# Editing a nanobody against a DUF1858 domain-containing protein

The target is a bacterial DUF1858 domain-containing protein.

Target sequence: MKVLDLKKSLKEIVEEHPEVLDIMKELGFNEIVKPGMINTVGRVMTIPKGALMRGIDLDKIKETFKSKGFEIKD

Starting nanobody, numbered sequentially rather than by an antibody scheme: EVQLVESGGGLVQAGGSLRLSCAASGSIEDIDILGWYRQAPGKQRVVVASILTEPLKIYSNSVKGRFTISRDNAKNTVYLQMNSLKPEDTAVYYCWLLTGSDEQYWGQGTQVTVSS

Folding the sequences together gives this model.
Amino acid sequence: MKVLDLKKSLKEIVEEHPEVLDIMKELGFNEIVKPGMINTVGRVMTIPKGALMRGIDLDKIKETFKSKGFEIKD
Amino acid sequence: EVQLVESGGGLVQAGGSLRLSCAASGSIEDIDILGWYRQAPGKQRVVVASILTEPLKIYSNSVKGRFTISRDNAKNTVYLQMNSLKPEDTAVYYCWLLTGSDEQYWGQGTQVTVSS
Repeated sequence: MKVLDLKKSLKEIVEEHPEVLDIMKELGFNEIVKPGMINTVGRVMTIPKGALMRGIDLDKIKETFKSKGFEIKD
Repeated sequence: EVQLVESGGGLVQAGGSLRLSCAASGSIEDIDILGWYRQAPGKQRVVVASILTEPLKIYSNSVKGRFTISRDNAKNTVYLQMNSLKPEDTAVYYCWLLTGSDEQYWGQGTQVTVSS
């Protein structure tokens, strides 16, 4: 069972589940998933913060990850 | 308690420029993210630009290349430089911030009207 903990940083999530990078790109997070950004900004960025910055519905993001086999931990 | 005070809106001809300012005051200890949303008549409020740090600025596709967001941490102020304005940019622009404790605050809105 893959768990997506929304309190973890993007860097931590990607280290635990490398496939998350592609899913984030699919959801419209094109800038943060570039090399170099995940190792810098990704240390302080979380999925909820990124959604707020981009005006993306967090519920839509959660449903996408659930469809990819993740269980969401808030 | 945090208060947001917006200024700089107004009427401008297409192709013109405006600069919006938003000063945050009150009990501000950790401002994490600052940004601008806008709401055109009959439309939903949508993101325009957000800034975490100078290297991490996010713009909507409709304003990329025309608008520039910046922040002055000493003054707790966020700016939106709007160039090459179009009639479709007409909207109420809202300043928005997120604290490090995930509290959200919104300004009262400032009207921007771009005539053709």

All structures and binding effects described here are computed predictions, not experimental measurements.

1. Editing the binder's serine 50 to tyrosine is predicted to lower binding. In the starting design, which remains the template until a variant improves on it, this CDR2 serine hydrogen bonds to the backbone of target Met53 and rests against that residue. The variant has no reliable bound pose, perhaps because a large ring cannot fit where the small hydroxyl sits.

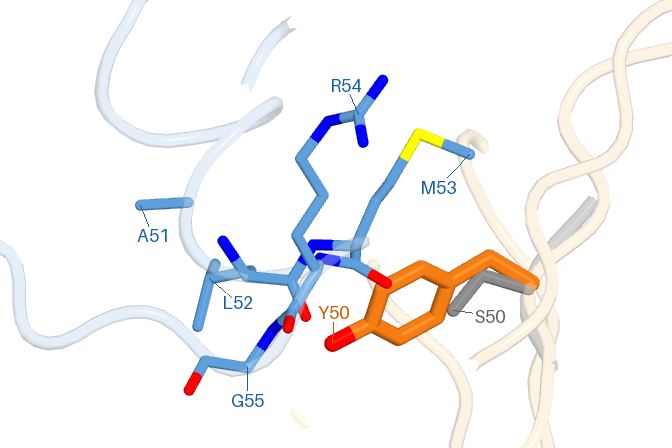
Serine 50 to tyrosine, overlaid on the template's pose near target Leu52, Met53 and Arg54, with the old side chain gray, the new one orange and target residues blue. The close-ups each come from a single predicted structure, whose polar contacts are dashed; some don't hold up in repeat predictions, and the text doesn't count them.

2. Calculations indicate that serine 50 to tryptophan with isoleucine 58 to glutamine disfavors complex formation. These CDR2 positions meet target Met53 and Arg54, respectively, in the template, but the variant cannot be placed with confidence. Bulk at position 50 is again a plausible cause, although the two edits are not separated.

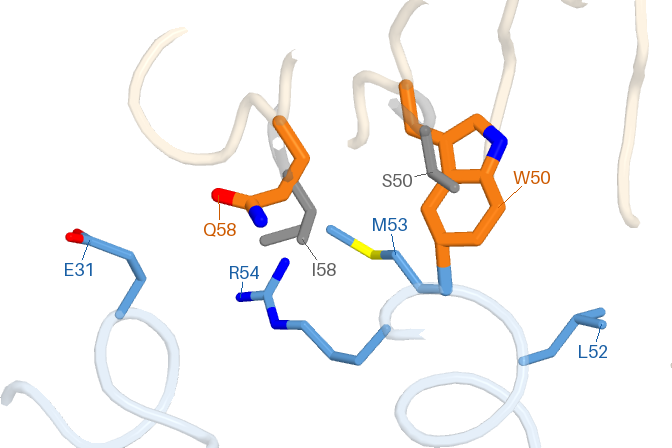
Serine 50 to tryptophan and isoleucine 58 to glutamine, with target Glu31, Leu52, Met53 and Arg54.

3. Relative to the template, the isoleucine 58 to valine variant is expected to bind about the same. The shorter side chain still reaches target Arg54 and adds Met53, while binder Leu56 loses its contact with that methionine. The exchange appears even, and the edit is not kept.

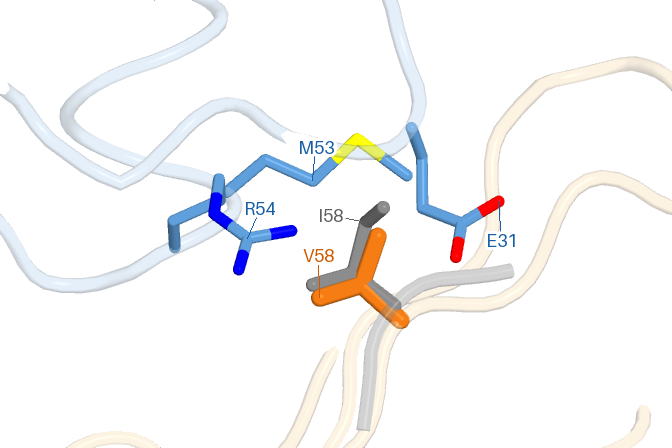
Isoleucine 58 to valine, with target Glu31, Met53 and Arg54.

4. With aspartate 102 to glutamate installed, the nanobody is modelled as a roughly equivalent binder. This CDR3 residue grazes target Lys49 before the edit, and Thr46 as well afterward, while binder Asp32 gains packing against the lysine. Keeping the same charge at a marginal contact seems to change little.

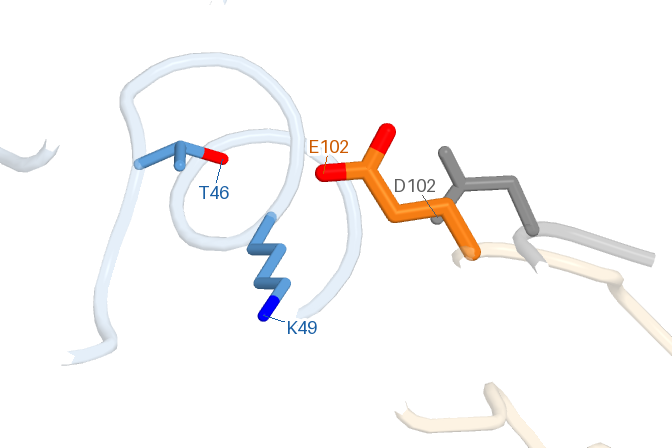
Aspartate 102 to glutamate, with target Thr46 and Lys49.

5. The binder bearing isoleucine 33 to glutamine and tryptophan 96 to tyrosine is predicted to stick about as well as the template. In CDR1, Gln33 stays against target Met53 and trades packing on target Lys49 for a hydrogen bond to its backbone. In CDR3, Tyr96 preserves the aromatic contact with target Leu52. Added packing by binder Asp32 and Ile58 brings no net benefit.

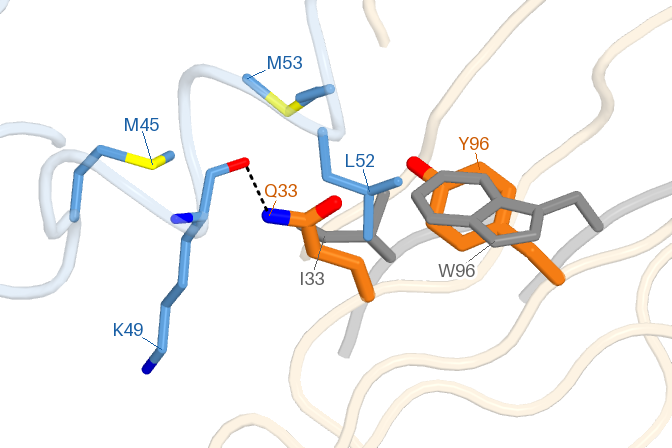
Isoleucine 33 to glutamine and tryptophan 96 to tyrosine, with target Lys49, Leu52 and Met53.

6. Introducing leucine 56 to threonine and aspartate 102 to glutamate is expected to lower binding. Leu56 in CDR2 lies against target Val41 and Met53, and no dependable pose emerges after the edits. Since the glutamate alone is neutral, the likelier cause is the shorter, more polar threonine facing this hydrophobic surface.

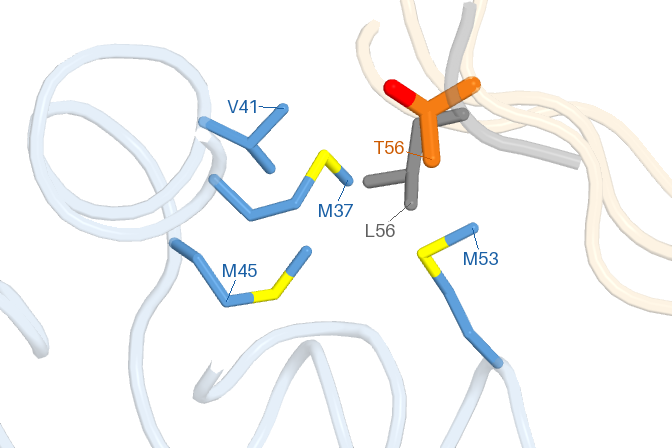
Leucine 56 to threonine, with target Met37, Val41, Met45 and Met53.

7. Calculations indicate that leucine 52 to glutamate in the binder's CDR2 is about neutral toward complex formation. Both side chains lean on target Met53. The methylene groups of glutamate may supply enough nonpolar surface to stand in for leucine.

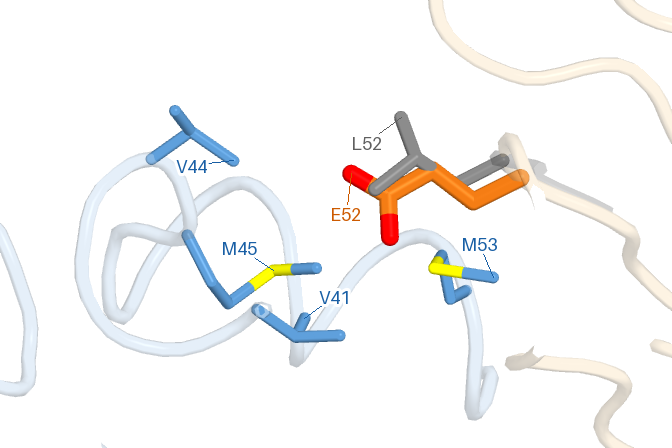
Binder leucine 52 to glutamate, with target Val41, Val44, Met45 and Met53.

8. Relative to the template, a variant with aspartate 32 to glutamate and serine 50 to glycine is predicted to bind worse. Asp32 in CDR1 forms a salt bridge with target Lys49 in the template, but the variant's pose is too uncertain to assign contacts. Glycine lacks the hydroxyl that bonds to the target backbone, so smallness alone may not suffice, though the glutamate could also contribute.

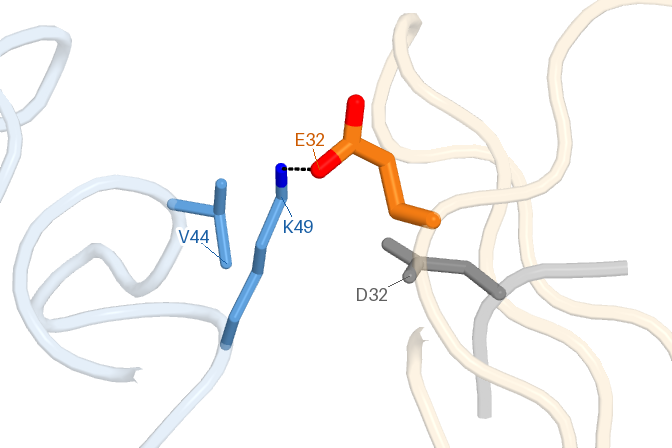
Aspartate 32 to glutamate, with target Val44 and Lys49.

9. With isoleucine 51 to valine installed, the nanobody is computed to be a comparable binder. Either CDR2 side chain only brushes target Met53, which may be why losing a methyl group costs little. Binder Asp32 gains packing against target Lys49.

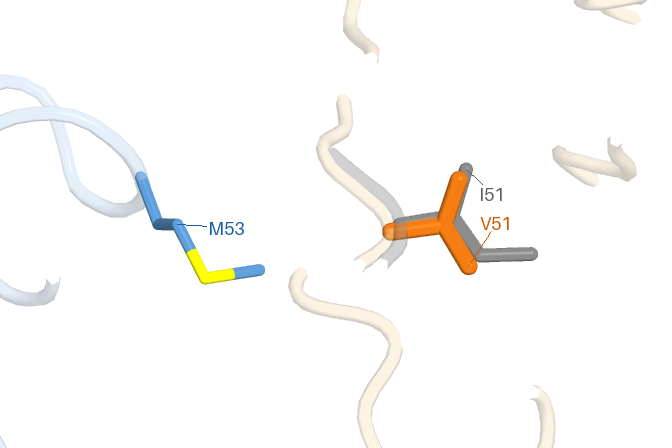
Isoleucine 51 to valine, with target Met53.

10. The binder bearing serine 50 to arginine is expected to stick less well than the template. No convincing complex is obtained. A long, charged side chain is probably unable to reproduce serine's close approach to the backbone of target Met53.

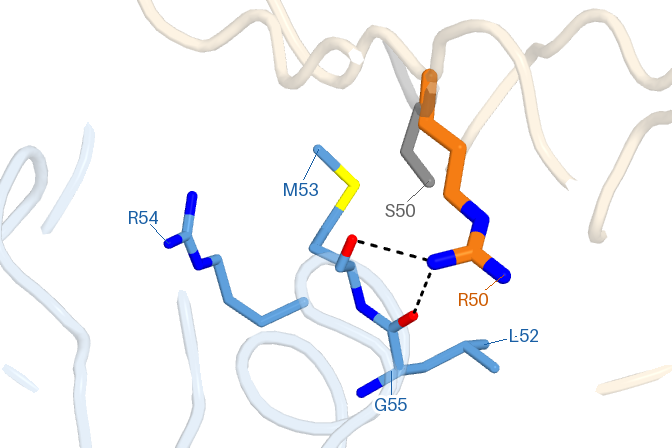
Serine 50 to arginine, with target Leu52, Met53, Arg54 and Gly55.

11. Introducing threonine 53 to glycine is predicted to leave binding essentially intact. Neither residue makes a persistent target contact from this CDR2 position, so the threonine side chain seems dispensable. Binder Asp32 again adds packing against target Lys49 without an evident advantage.

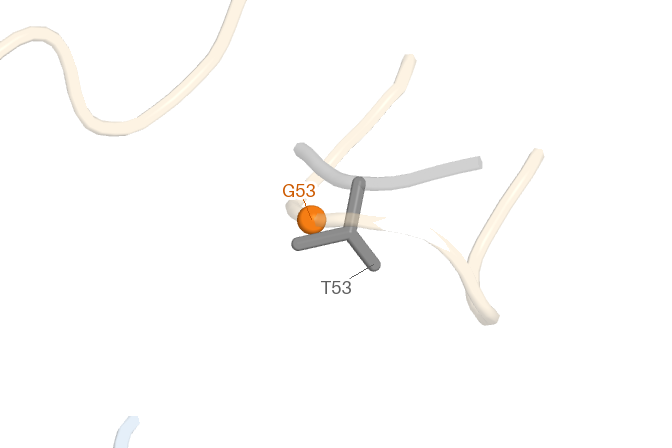
Threonine 53 to glycine in the binder.

12. Calculations indicate that aspartate 32 to glutamate with serine 50 to lysine disfavors complex formation. The edits alter both the residue that pairs with target Lys49 and the one that hydrogen bonds to target Met53, and the bound pose becomes uncertain. This fits a need for serine at position 50, but neither edit is tested alone.

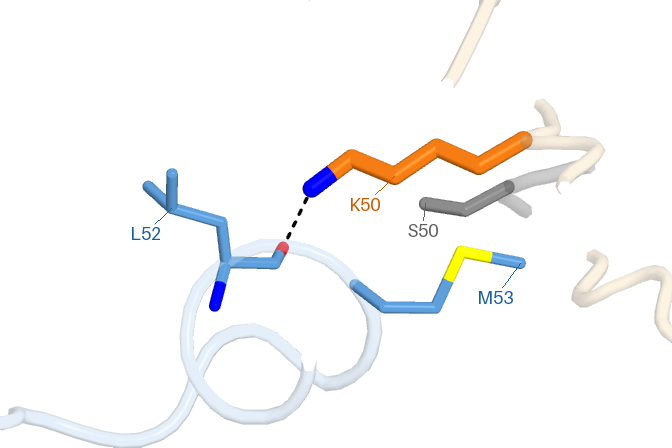
Serine 50 to lysine, with target Leu52 and Met53.

13. Relative to the template, the tryptophan 96 to phenylalanine variant is expected to bind better. Phe96 keeps the contact with target Leu52, and binder Tyr37, in the framework, now packs against that leucine too, although binder Leu56 loses touch with target Met53. A smaller, wholly nonpolar ring may let the leucine nestle more closely; the tyrosine in variant 5 carries a hydroxyl and comes with a second edit. This variant becomes the template.

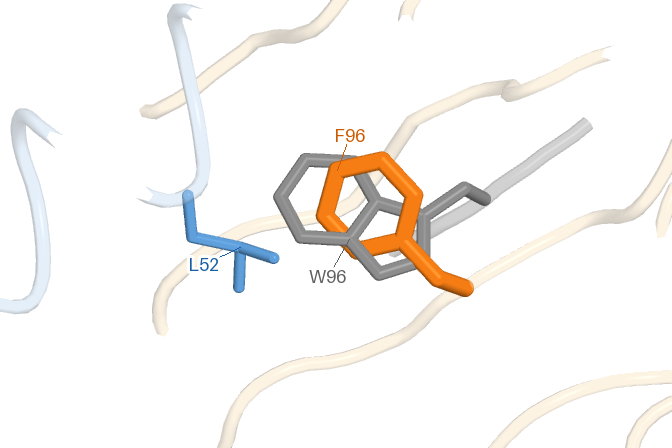
Tryptophan 96 to phenylalanine, with target Leu52.

14. With isoleucine 58 to glutamate installed, the nanobody is modelled as an approximately equivalent binder. Glu58 retains packing against target Met53 and Arg54, forms a salt bridge with the arginine, and touches target Glu31, hydrogen bonding to its backbone. Binder Leu56 also gains contacts with target Glu31 and Met53. The cost of stripping water from a carboxylate may cancel these additions, and the template keeps isoleucine.

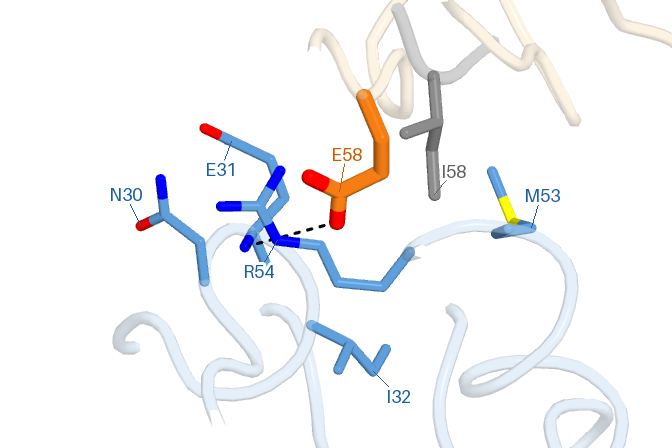
Isoleucine 58 to glutamate, with target Glu31, Met53 and Arg54.

15. The binder bearing serine 50 to glutamate is predicted to stick far worse than the template. No trustworthy pose remains to show its contacts. Glutamate probably forces both extra bulk and an unpaired charge into the spot where serine meets the backbone of target Met53.

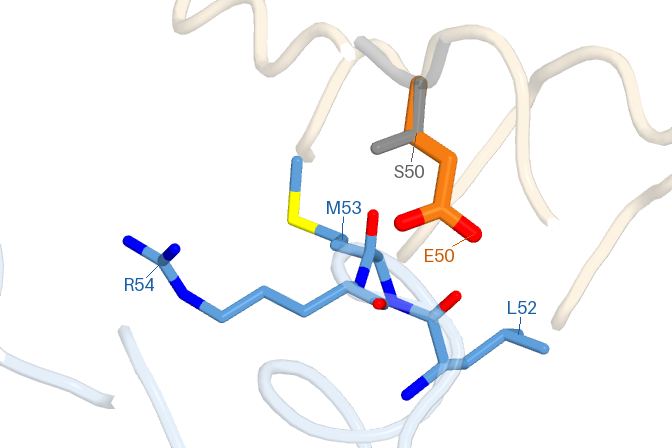
Serine 50 to glutamate, overlaid on the template's pose near target Leu52, Met53 and Arg54.

16. Introducing proline 55 to serine is expected to raise binding. Neither residue holds a lasting contact with the target, so contacts do not explain the gain. Releasing proline's backbone constraint might help CDR2 settle. Ser55 joins Phe96 in the template.

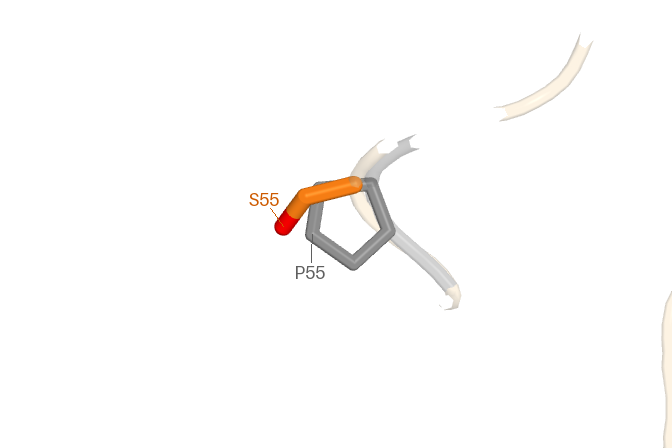
Proline 55 to serine in the binder.

17. Calculations indicate that isoleucine 58 to valine with phenylalanine 96 to tryptophan disfavors complex formation. Val58 keeps target Arg54 but loses Met53. Trp96 still meets target Leu52, while binder Tyr37 no longer packs there. Variants 3 and 13 suggest that the return to tryptophan is the main cost, and neither edit is kept.

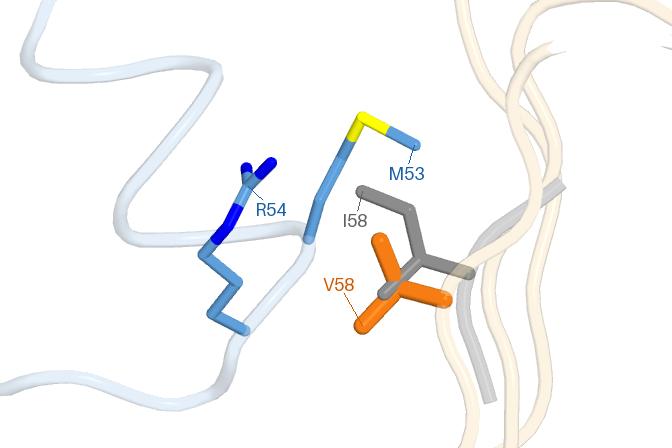
Isoleucine 58 to valine, with target Met53 and Arg54.

18. Relative to the template, a variant with isoleucine 31 to aspartate and threonine 53 to arginine is predicted to bind far better. Neither original residue engages the target steadily. Now Asp31 in CDR1 rests on target Val44, and Arg53 skims Thr40, Val41 and Val44 on a target helix. Binder Leu52 gains target Val41 and binder Leu56 regains target Met53, while the salt bridge from binder Asp32 to target Lys49 disappears. Broader coverage of the helix may explain the gain, but neither edit can be credited alone. Both enter the template.

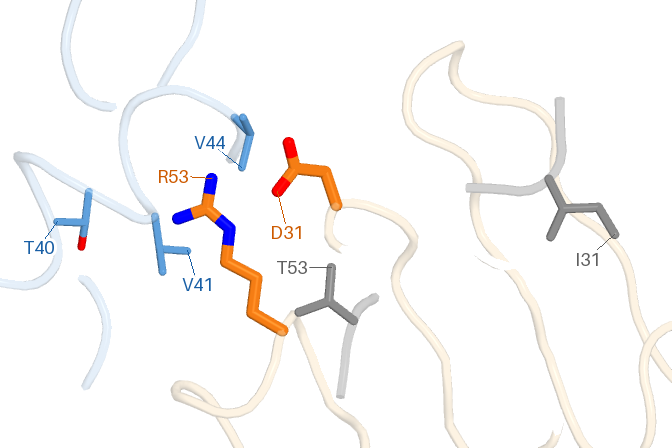
Isoleucine 31 to aspartate and threonine 53 to arginine, with target Thr40, Val41 and Val44.

19. With arginine 53 to leucine installed, the nanobody is computed to be an inferior binder. Leu53 packs against target Val41 where arginine makes only light contact, and binder Leu52 adds target Val44, so the contacts do not account for the loss. Arginine's charge or compatibility with water may suit this edge of the interface, and it is retained.

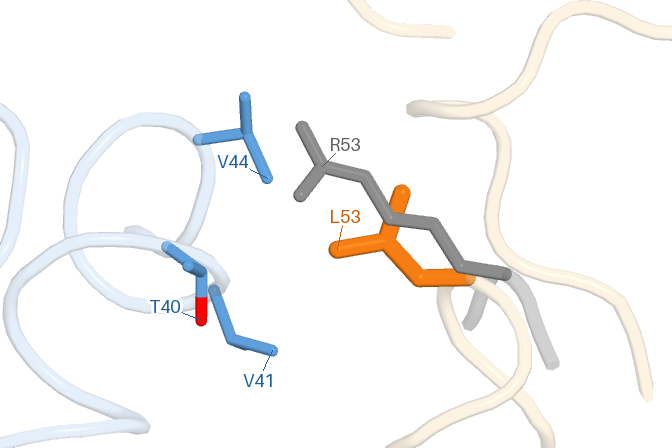
Arginine 53 to leucine, with target Thr40, Val41 and Val44.

The best design is variant 18, which carries Asp31, Arg53, Ser55 and Phe96. Its interface is modelled with confidence, and it is predicted to bind far better than the starting nanobody.

Final sequence: EVQLVESGGGLVQAGGSLRLSCAASGSIEDDDILGWYRQAPGKQRVVVASILRESLKIYSNSVKGRFTISRDNAKNTVYLQMNSLKPEDTAVYYCFLLTGSDEQYWGQGTQVTVSS

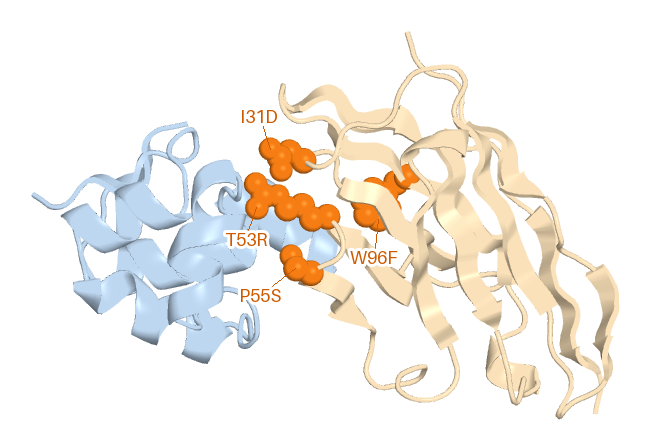
The final complex, with the target pale blue, the binder pale orange and the side chains that differ from the start as orange spheres.

The predictions favor a binder that surrounds target Leu52 and Met53 with largely nonpolar side chains and hydrogen bonds to their backbones through Tyr37 and Ser50. Binder Tyr37, Phe96, Leu98, Gln104 and Trp106 enclose the leucine, with phenylalanine preferred to tryptophan at position 96. Binder Ile33, Ser50, Leu52, Leu56 and Ile58 gather around the methionine. Alongside, binder Val47 covers target Arg54 and Gly55, while target Lys49 receives a hydrogen bond from the backbone of binder Gly100 and a salt bridge from binder Asp102.

Around this core, the predictions favor Asp31 together with Arg53, and serine over proline at position 55. Binder positions 52 and 58 tolerate glutamate, but extra contacts do not by themselves improve computed binding. The predictions argue against leucine at position 53, probably against threonine at position 56, and most consistently against replacing Ser50, where a small hydroxyl-bearing side chain appears to fit best.